Shaping a nanobody against a DUF3108 protein

The starting design is a 118-residue nanobody, modelled with its three CDR loops and part of its framework against a DUF3108 domain-containing protein from Flavobacteriaceae.

Target sequence: MKYFFLSILFFAFANSSYSQCSKFYPLQAGVKMELTTYDKKGKEVAIMSSTITEVRTDGNQQIATISSSMKDKKGKQLADSGYEIRCTGNLLSIDFKSMINAAMMEQYKDMDIEVSGTNVDLPSDLKVGDKLNDAQMDLKISLAGMPMNVKTEVKDREVIAKESITTPAGTFECYVITYSTSLKMGMTRTSNGKQWISEGVGLVKQEDYASNGQVNSSTVLTAFSK

Starting nanobody: QVQLQESGGGLVQAGGSLRLSCAASGSTFLYILHGWYRQAPGKEREFVAAIYRDEPDDYADSVKGRFTISRDNAKNTVYLQMNSLKPEDTAVYYCAVRDDVGPFGFYWGQGTQVTVSS

Residues are numbered sequentially along each chain, without an antibody numbering scheme. In CDR1, F29 and L30 lie against target V45. CDR2 sits by target K40, M187 and R189, while CDR3 covers hydrophobic residues including target I100, M137 and V150. Framework residues Y37, F47 and W108 rest on the target's methionines.

All structures and outcomes here come from computed predictions, with no affinity measured. Each step mutates the parent sequence, meaning the best design so far, and is compared with it.

1. Problem: What does D58N+Y107E do, with mutations in CDR2 and CDR3? Solution: The modelled interaction gets weaker. In the parent, D58 only grazes target M187, and Y107 brushes target Q107 and Y108. The variant has no reliable pose, so its contacts are unknown and neither mutation can be singled out.

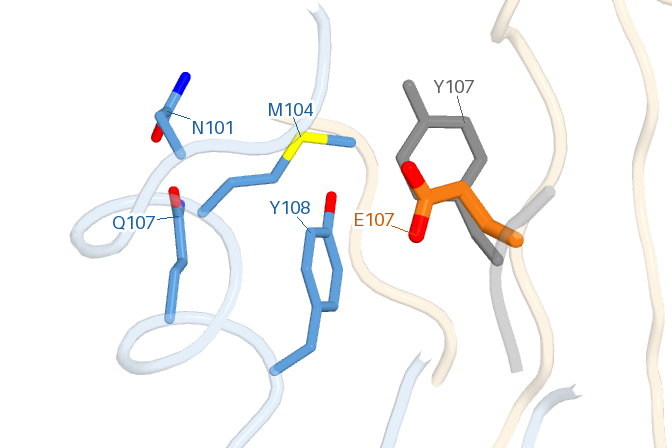
Y107E near target N101, M104, Q107 and Y108, with the old side chain gray, the new one orange and target residues blue. Throughout, dashed lines are the polar contacts of just the one model drawn; the discussion ignores those that don't recur across predictions.

2. Problem: How does L33R in CDR1 fare? Solution: It weakens the modelled interaction. L33 lies against target M187, whereas the arginine variant cannot be placed with confidence. A charged side chain is probably a poor partner for that greasy methionine.

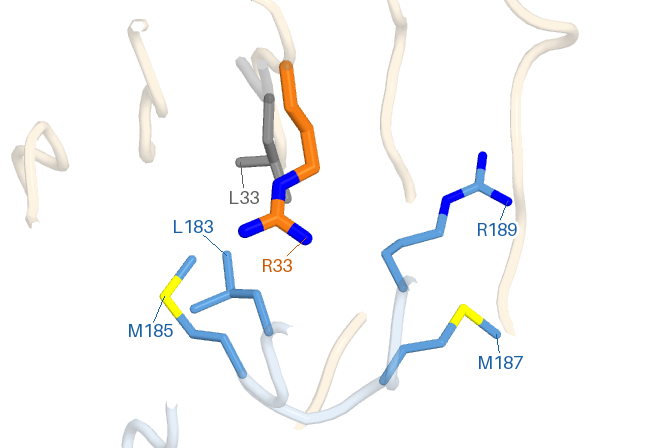
L33R near target L183, M185, M187 and R189.

3. Problem: What happens with R53D+D58S in CDR2? Solution: The modelled interaction is weaker. R53 sits near the like-charged target R189, so reversing its charge looks reasonable, but the pair also replaces D58 beside target M187. No dependable pose emerges to show which mutation matters.

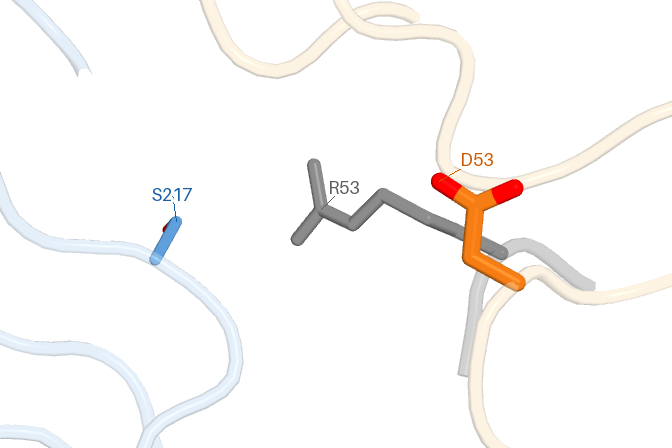
R53D near target S217, with the variant laid onto the earlier design's pose.

4. Problem: What comes of P56D in CDR2? Solution: The modelled interaction gets much stronger. P56 has no consistent contact, but D56 forms a salt bridge with target R189. The pose shifts, and the binder's D54 now pairs with R189 too. F29 gains target T37 and P103 gains target M137, while E55 loses its hydrogen bonds to target S211 and Q39 leaves target M146. Surrounding the arginine with negative charge plausibly drives the gain. This variant becomes the parent sequence.

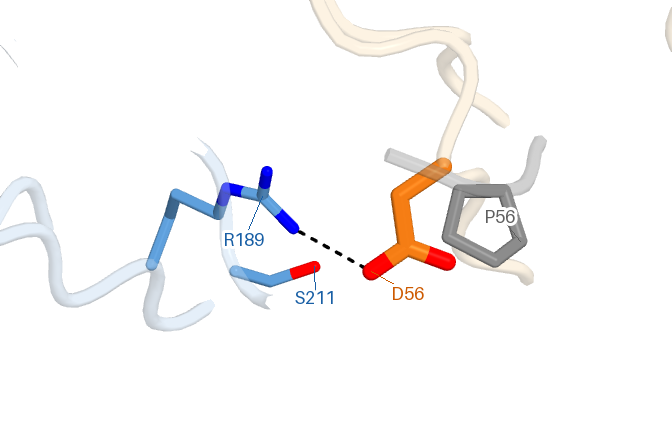
P56D with target R189 and S211.

5. Problem: How does F29M+D54Y, spanning CDR1 and CDR2, compare? Solution: The modelled interaction becomes much weaker. M29 keeps the phenylalanine's contact with target V45 but loses T37. Y54 gives up the salt bridge to target R189 and lies against target D39, N216 and S217, while the binder's D58 pairs with the arginine instead. Either mutation could be responsible.

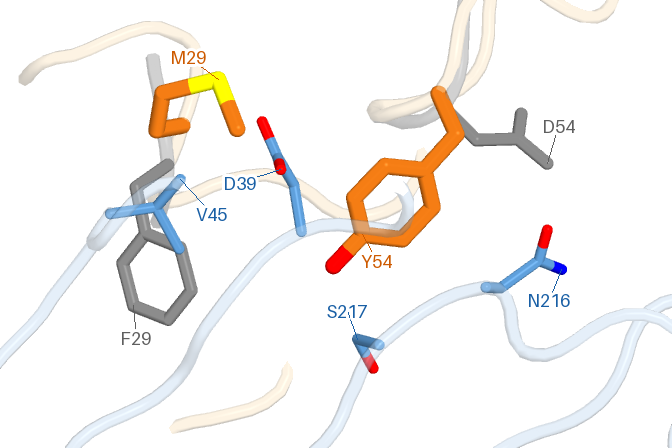
D54Y and F29M with target D39, V45, N216 and S217, the old binder laid onto the new pose.

6. Problem: What is the effect of F106G in CDR3? Solution: The result is a weaker modelled interaction. Glycine preserves the backbone hydrogen bond to target Y108, but has no side chain to take over from the ring against target M148, V150 and M185. Leaving that hydrophobic patch unfilled is the likely cost.

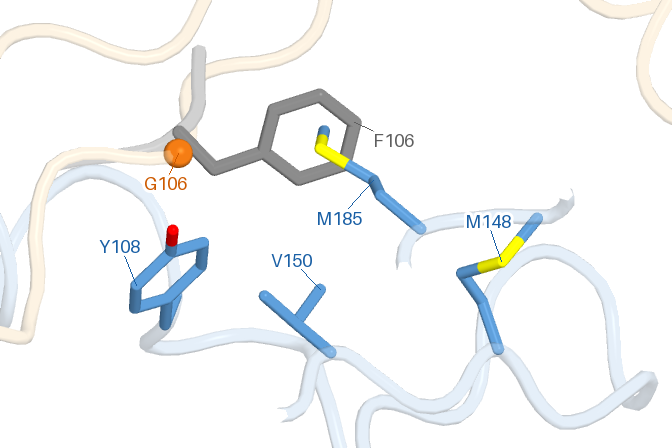
F106G with target Y108, M148, V150 and M185.

7. Problem: Where does D54L+D56Y take CDR2? Solution: The modelled interaction weakens sharply. Both aspartates form salt bridges with target R189 in the parent, and neither replacement can. The variant has no trustworthy pose, which fits the idea that this charge pairing anchors the loop.

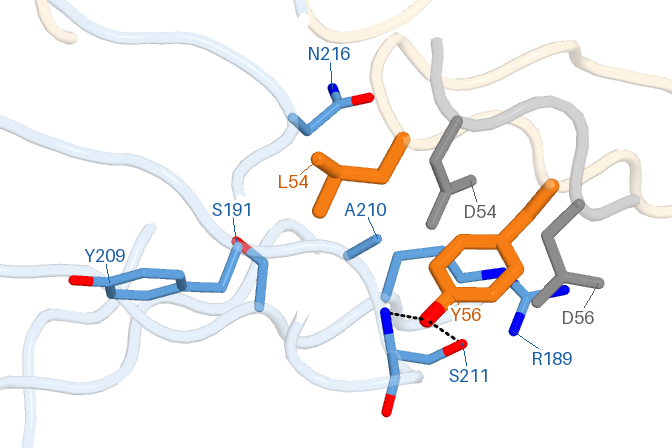
D54L and D56Y near target R189, S191, Y209, A210, S211 and N216.

8. Problem: What does Y52F+R53Y do in CDR2? Solution: The modelled interaction gets weaker. F52 keeps the tyrosine's contact with target R189 and adds M187. Where R53 hardly touches the target, Y53 hydrogen bonds to target S191, Y209 and N216. Elsewhere, however, F29 loses target T37, L33 loses target M185 and Y107 loses target M104. New hydrogen bonds do not guarantee a better design, and the two mutations cannot be separated here.

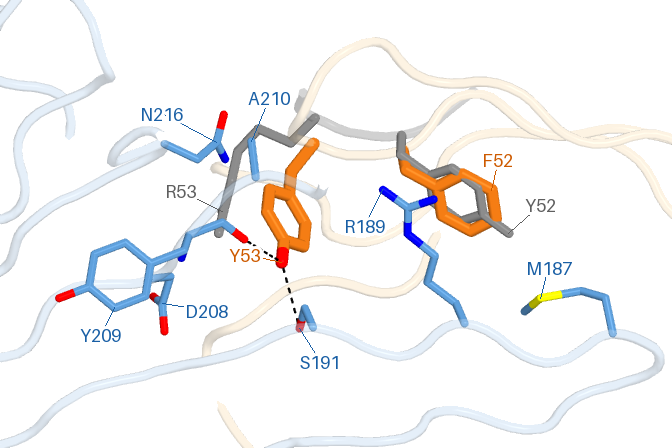
R53Y and Y52F with target M187, R189, S191, D208, Y209, A210 and N216.

9. Problem: How does the design respond to L33D in CDR1? Solution: Its modelled interaction gets much weaker. Leucine rests on target M185 and M187, while aspartate leaves both and touches M1 at the target's N-terminus. The binder's R98 also loses its hydrogen bond to target T152. With both charges now faring poorly, this position appears to prefer a nonpolar side chain.

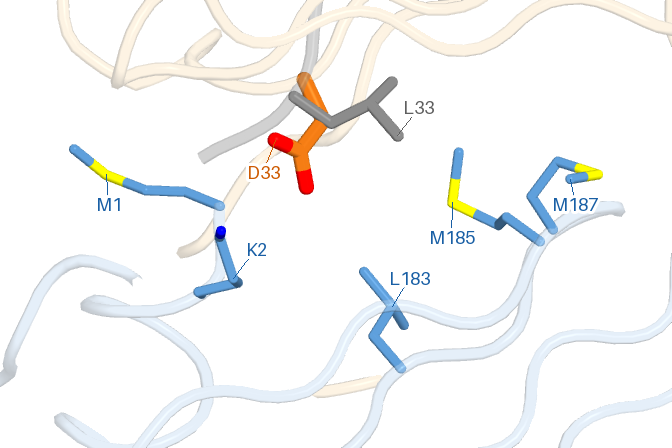
L33D with target M1, K2, L183, M185 and M187.

10. Problem: What follows from D58G in CDR2? Solution: A much weaker modelled interaction results. D58 only skims target T188, and G58 only skims M187. F29 loses target T37 and Y107 loses target M104, but the contacts do not readily explain so large a drop. Glycine may loosen the local backbone.

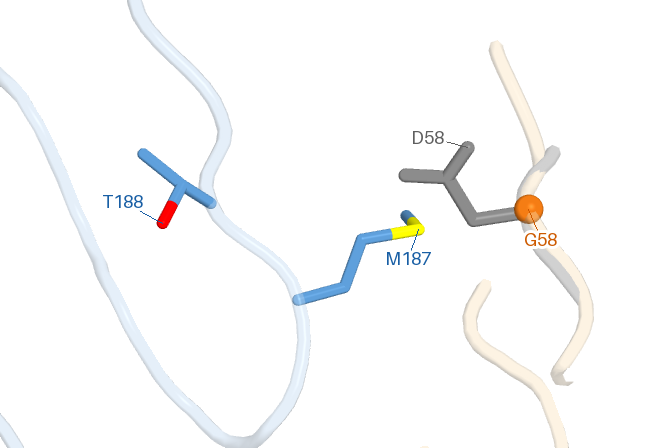
D58G near target M187 and T188.

11. Problem: How does F106Y in CDR3 compare? Solution: The modelled interaction is much weaker. Tyrosine keeps the backbone hydrogen bond to target Y108 and the contacts with V150 and M185, trading target M148 for L139. So small a rearrangement hardly accounts for the result, though a hydroxyl may be costly to bury among nonpolar residues.

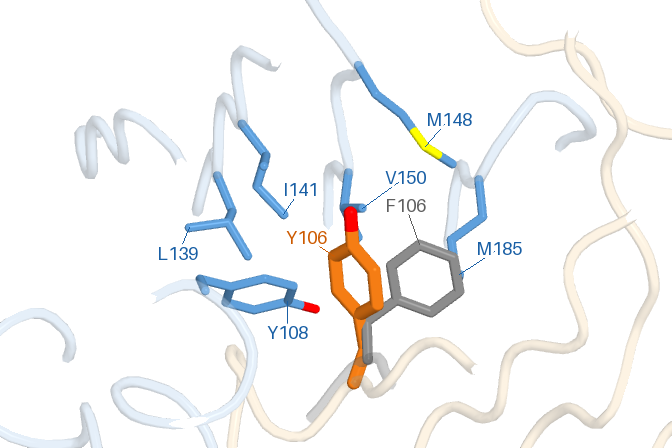
F106Y with target Y108, L139, I141, M148, V150 and M185.

12. Problem: What does D54S in CDR2 change? Solution: It makes the modelled interaction much weaker. Serine touches target A210 and N216 but cannot form the salt bridge with R189. The binder's D58 again pairs with that arginine, apparently without making up the loss. This single mutation supports a need for negative charge at position 54, consistent with steps 5 and 7.

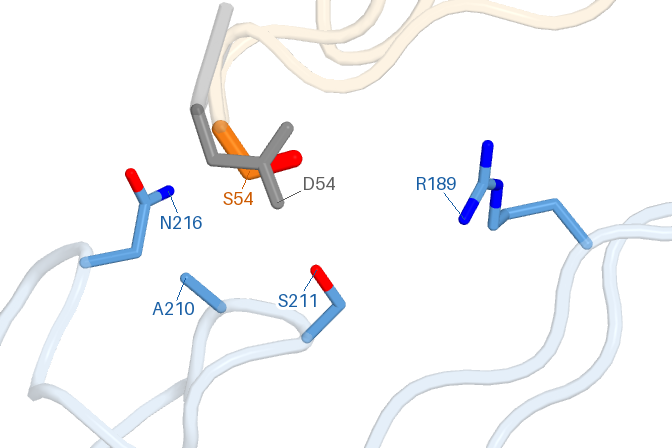
D54S with target R189, A210, S211 and N216.

13. Problem: What happens with Y52K in CDR2? Solution: The modelled interaction weakens greatly. Y52 lies against target R189, and the lysine variant has no reliable pose. Swapping a ring for a positive charge beside an arginine probably removes packing and adds repulsion.

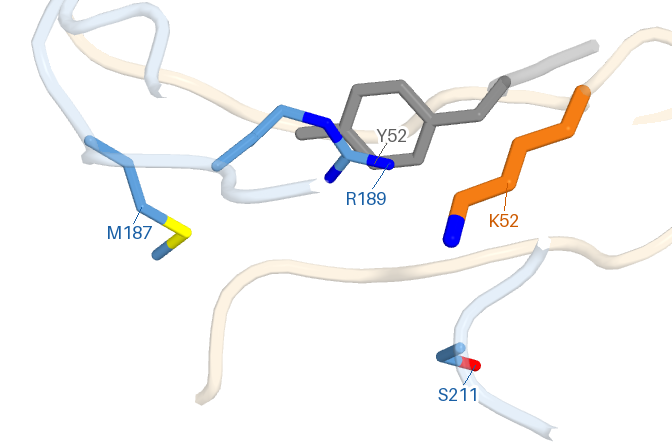
Y52K near target M187, R189 and S211.

14. Problem: How does D100R+F106V in CDR3 fare? Solution: The modelled interaction gets stronger. D100 has no consistent contact, and R100 only brushes target D208. V106 loses target M148 but keeps V150 and M185, and its backbone hydrogen bonds to target Q107 as well as Y108. Elsewhere, W108 gains target M185 and F29 gains target M70. Valine may suit the patch by being compact yet hydrophobic, though neither mutation is tested alone. Both enter the parent sequence.

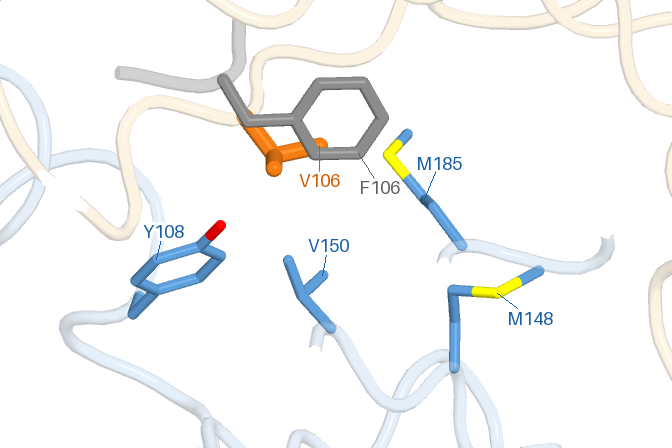
F106V with target Y108, M148, V150 and M185.

15. Problem: What does Y52F in CDR2 do on its own? Solution: It strengthens the modelled interaction. The ring stays against target R189 and now reaches M187, which L33 leaves; a fully nonpolar ring may suit the methionine better. E55 gains a salt bridge with target K40, and framework Q39 hydrogen bonds to the backbone of target L143. This casts suspicion on R53Y in step 8, although the parent differs there. Y52F is carried forward.

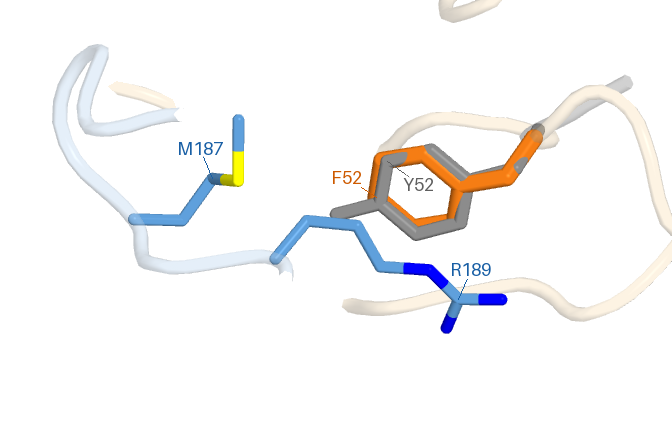
Y52F with target M187 and R189.

16. Problem: What is the effect of V101F in CDR3? Solution: The modelled interaction stays about the same. Valine touches target S81, and phenylalanine extends that to M48, M70 and A79. There seems to be room for a ring, but the broader contact brings no clear benefit, and the parent sequence keeps V101.

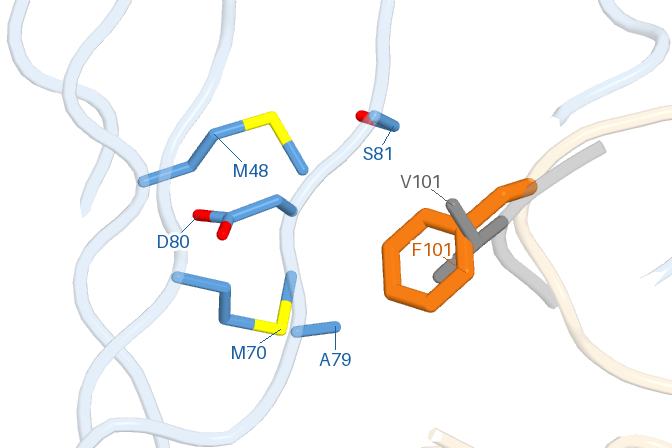
V101F with target M48, M70, A79, D80 and S81.

17. Problem: How does F29K in CDR1 compare? Solution: The modelled interaction gets weaker. F29 covers target T37, V45, A46 and M70. Lysine retains only V45 of these and forms a salt bridge with target D39. The new charge pair seems to be worth less than the ring's packing.

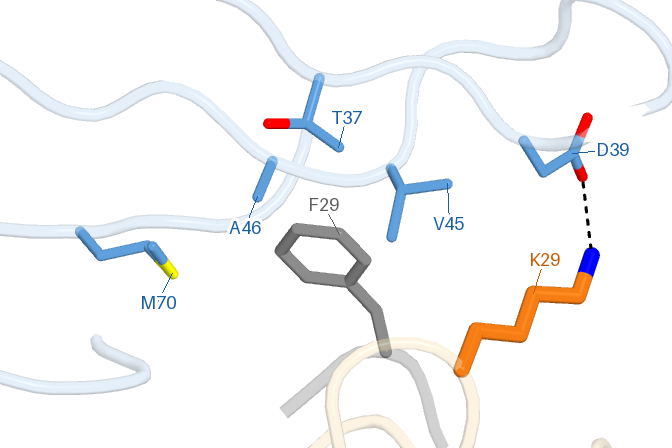
F29K with target T37, D39, V45, A46 and M70.

The best design overall comes from step 15 and carries Y52F+P56D+D100R+F106V. Its interface is confidently predicted, and its modelled interaction is much stronger than that of the starting design.

Final nanobody: QVQLQESGGGLVQAGGSLRLSCAASGSTFLYILHGWYRQAPGKEREFVAAIFRDEDDDYADSVKGRFTISRDNAKNTVYLQMNSLKPEDTAVYYCAVRDRVGPFGVYWGQGTQVTVSS

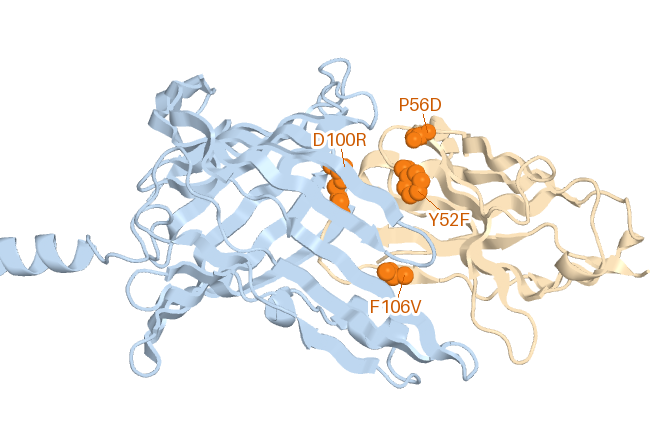
The whole final complex, with the target pale blue, the binder pale orange and side chains that differ from the start as orange spheres.

The predictions favor a binder that pairs acidic residues with target R189 and meets the methionine-rich surface with nonpolar ones. In CDR2, that means aspartates at 54 and 56, phenylalanine at 52 against target M187 and R189, and D58 left in place despite its light contact. In CDR1, they favor an aromatic ring at 29 over target V45 and its neighbors, and leucine over a charged residue at 33.

In CDR3, position 106 appears to need a hydrophobic side chain against target V150 and M185. Valine alongside R100 is the best combination tried, while position 101 accepts valine or phenylalanine. The binder's F104 and framework Y37, F47 and W108 supply further hydrophobic contact, though no step tests them.

The predictions argue against removing the acid at 54, putting lysine at 29 or 52, charging position 33, and using glycine at 58 or 106 or tyrosine at 106. Against this target, an added contact or salt bridge is a doubtful bargain when it costs existing hydrophobic packing.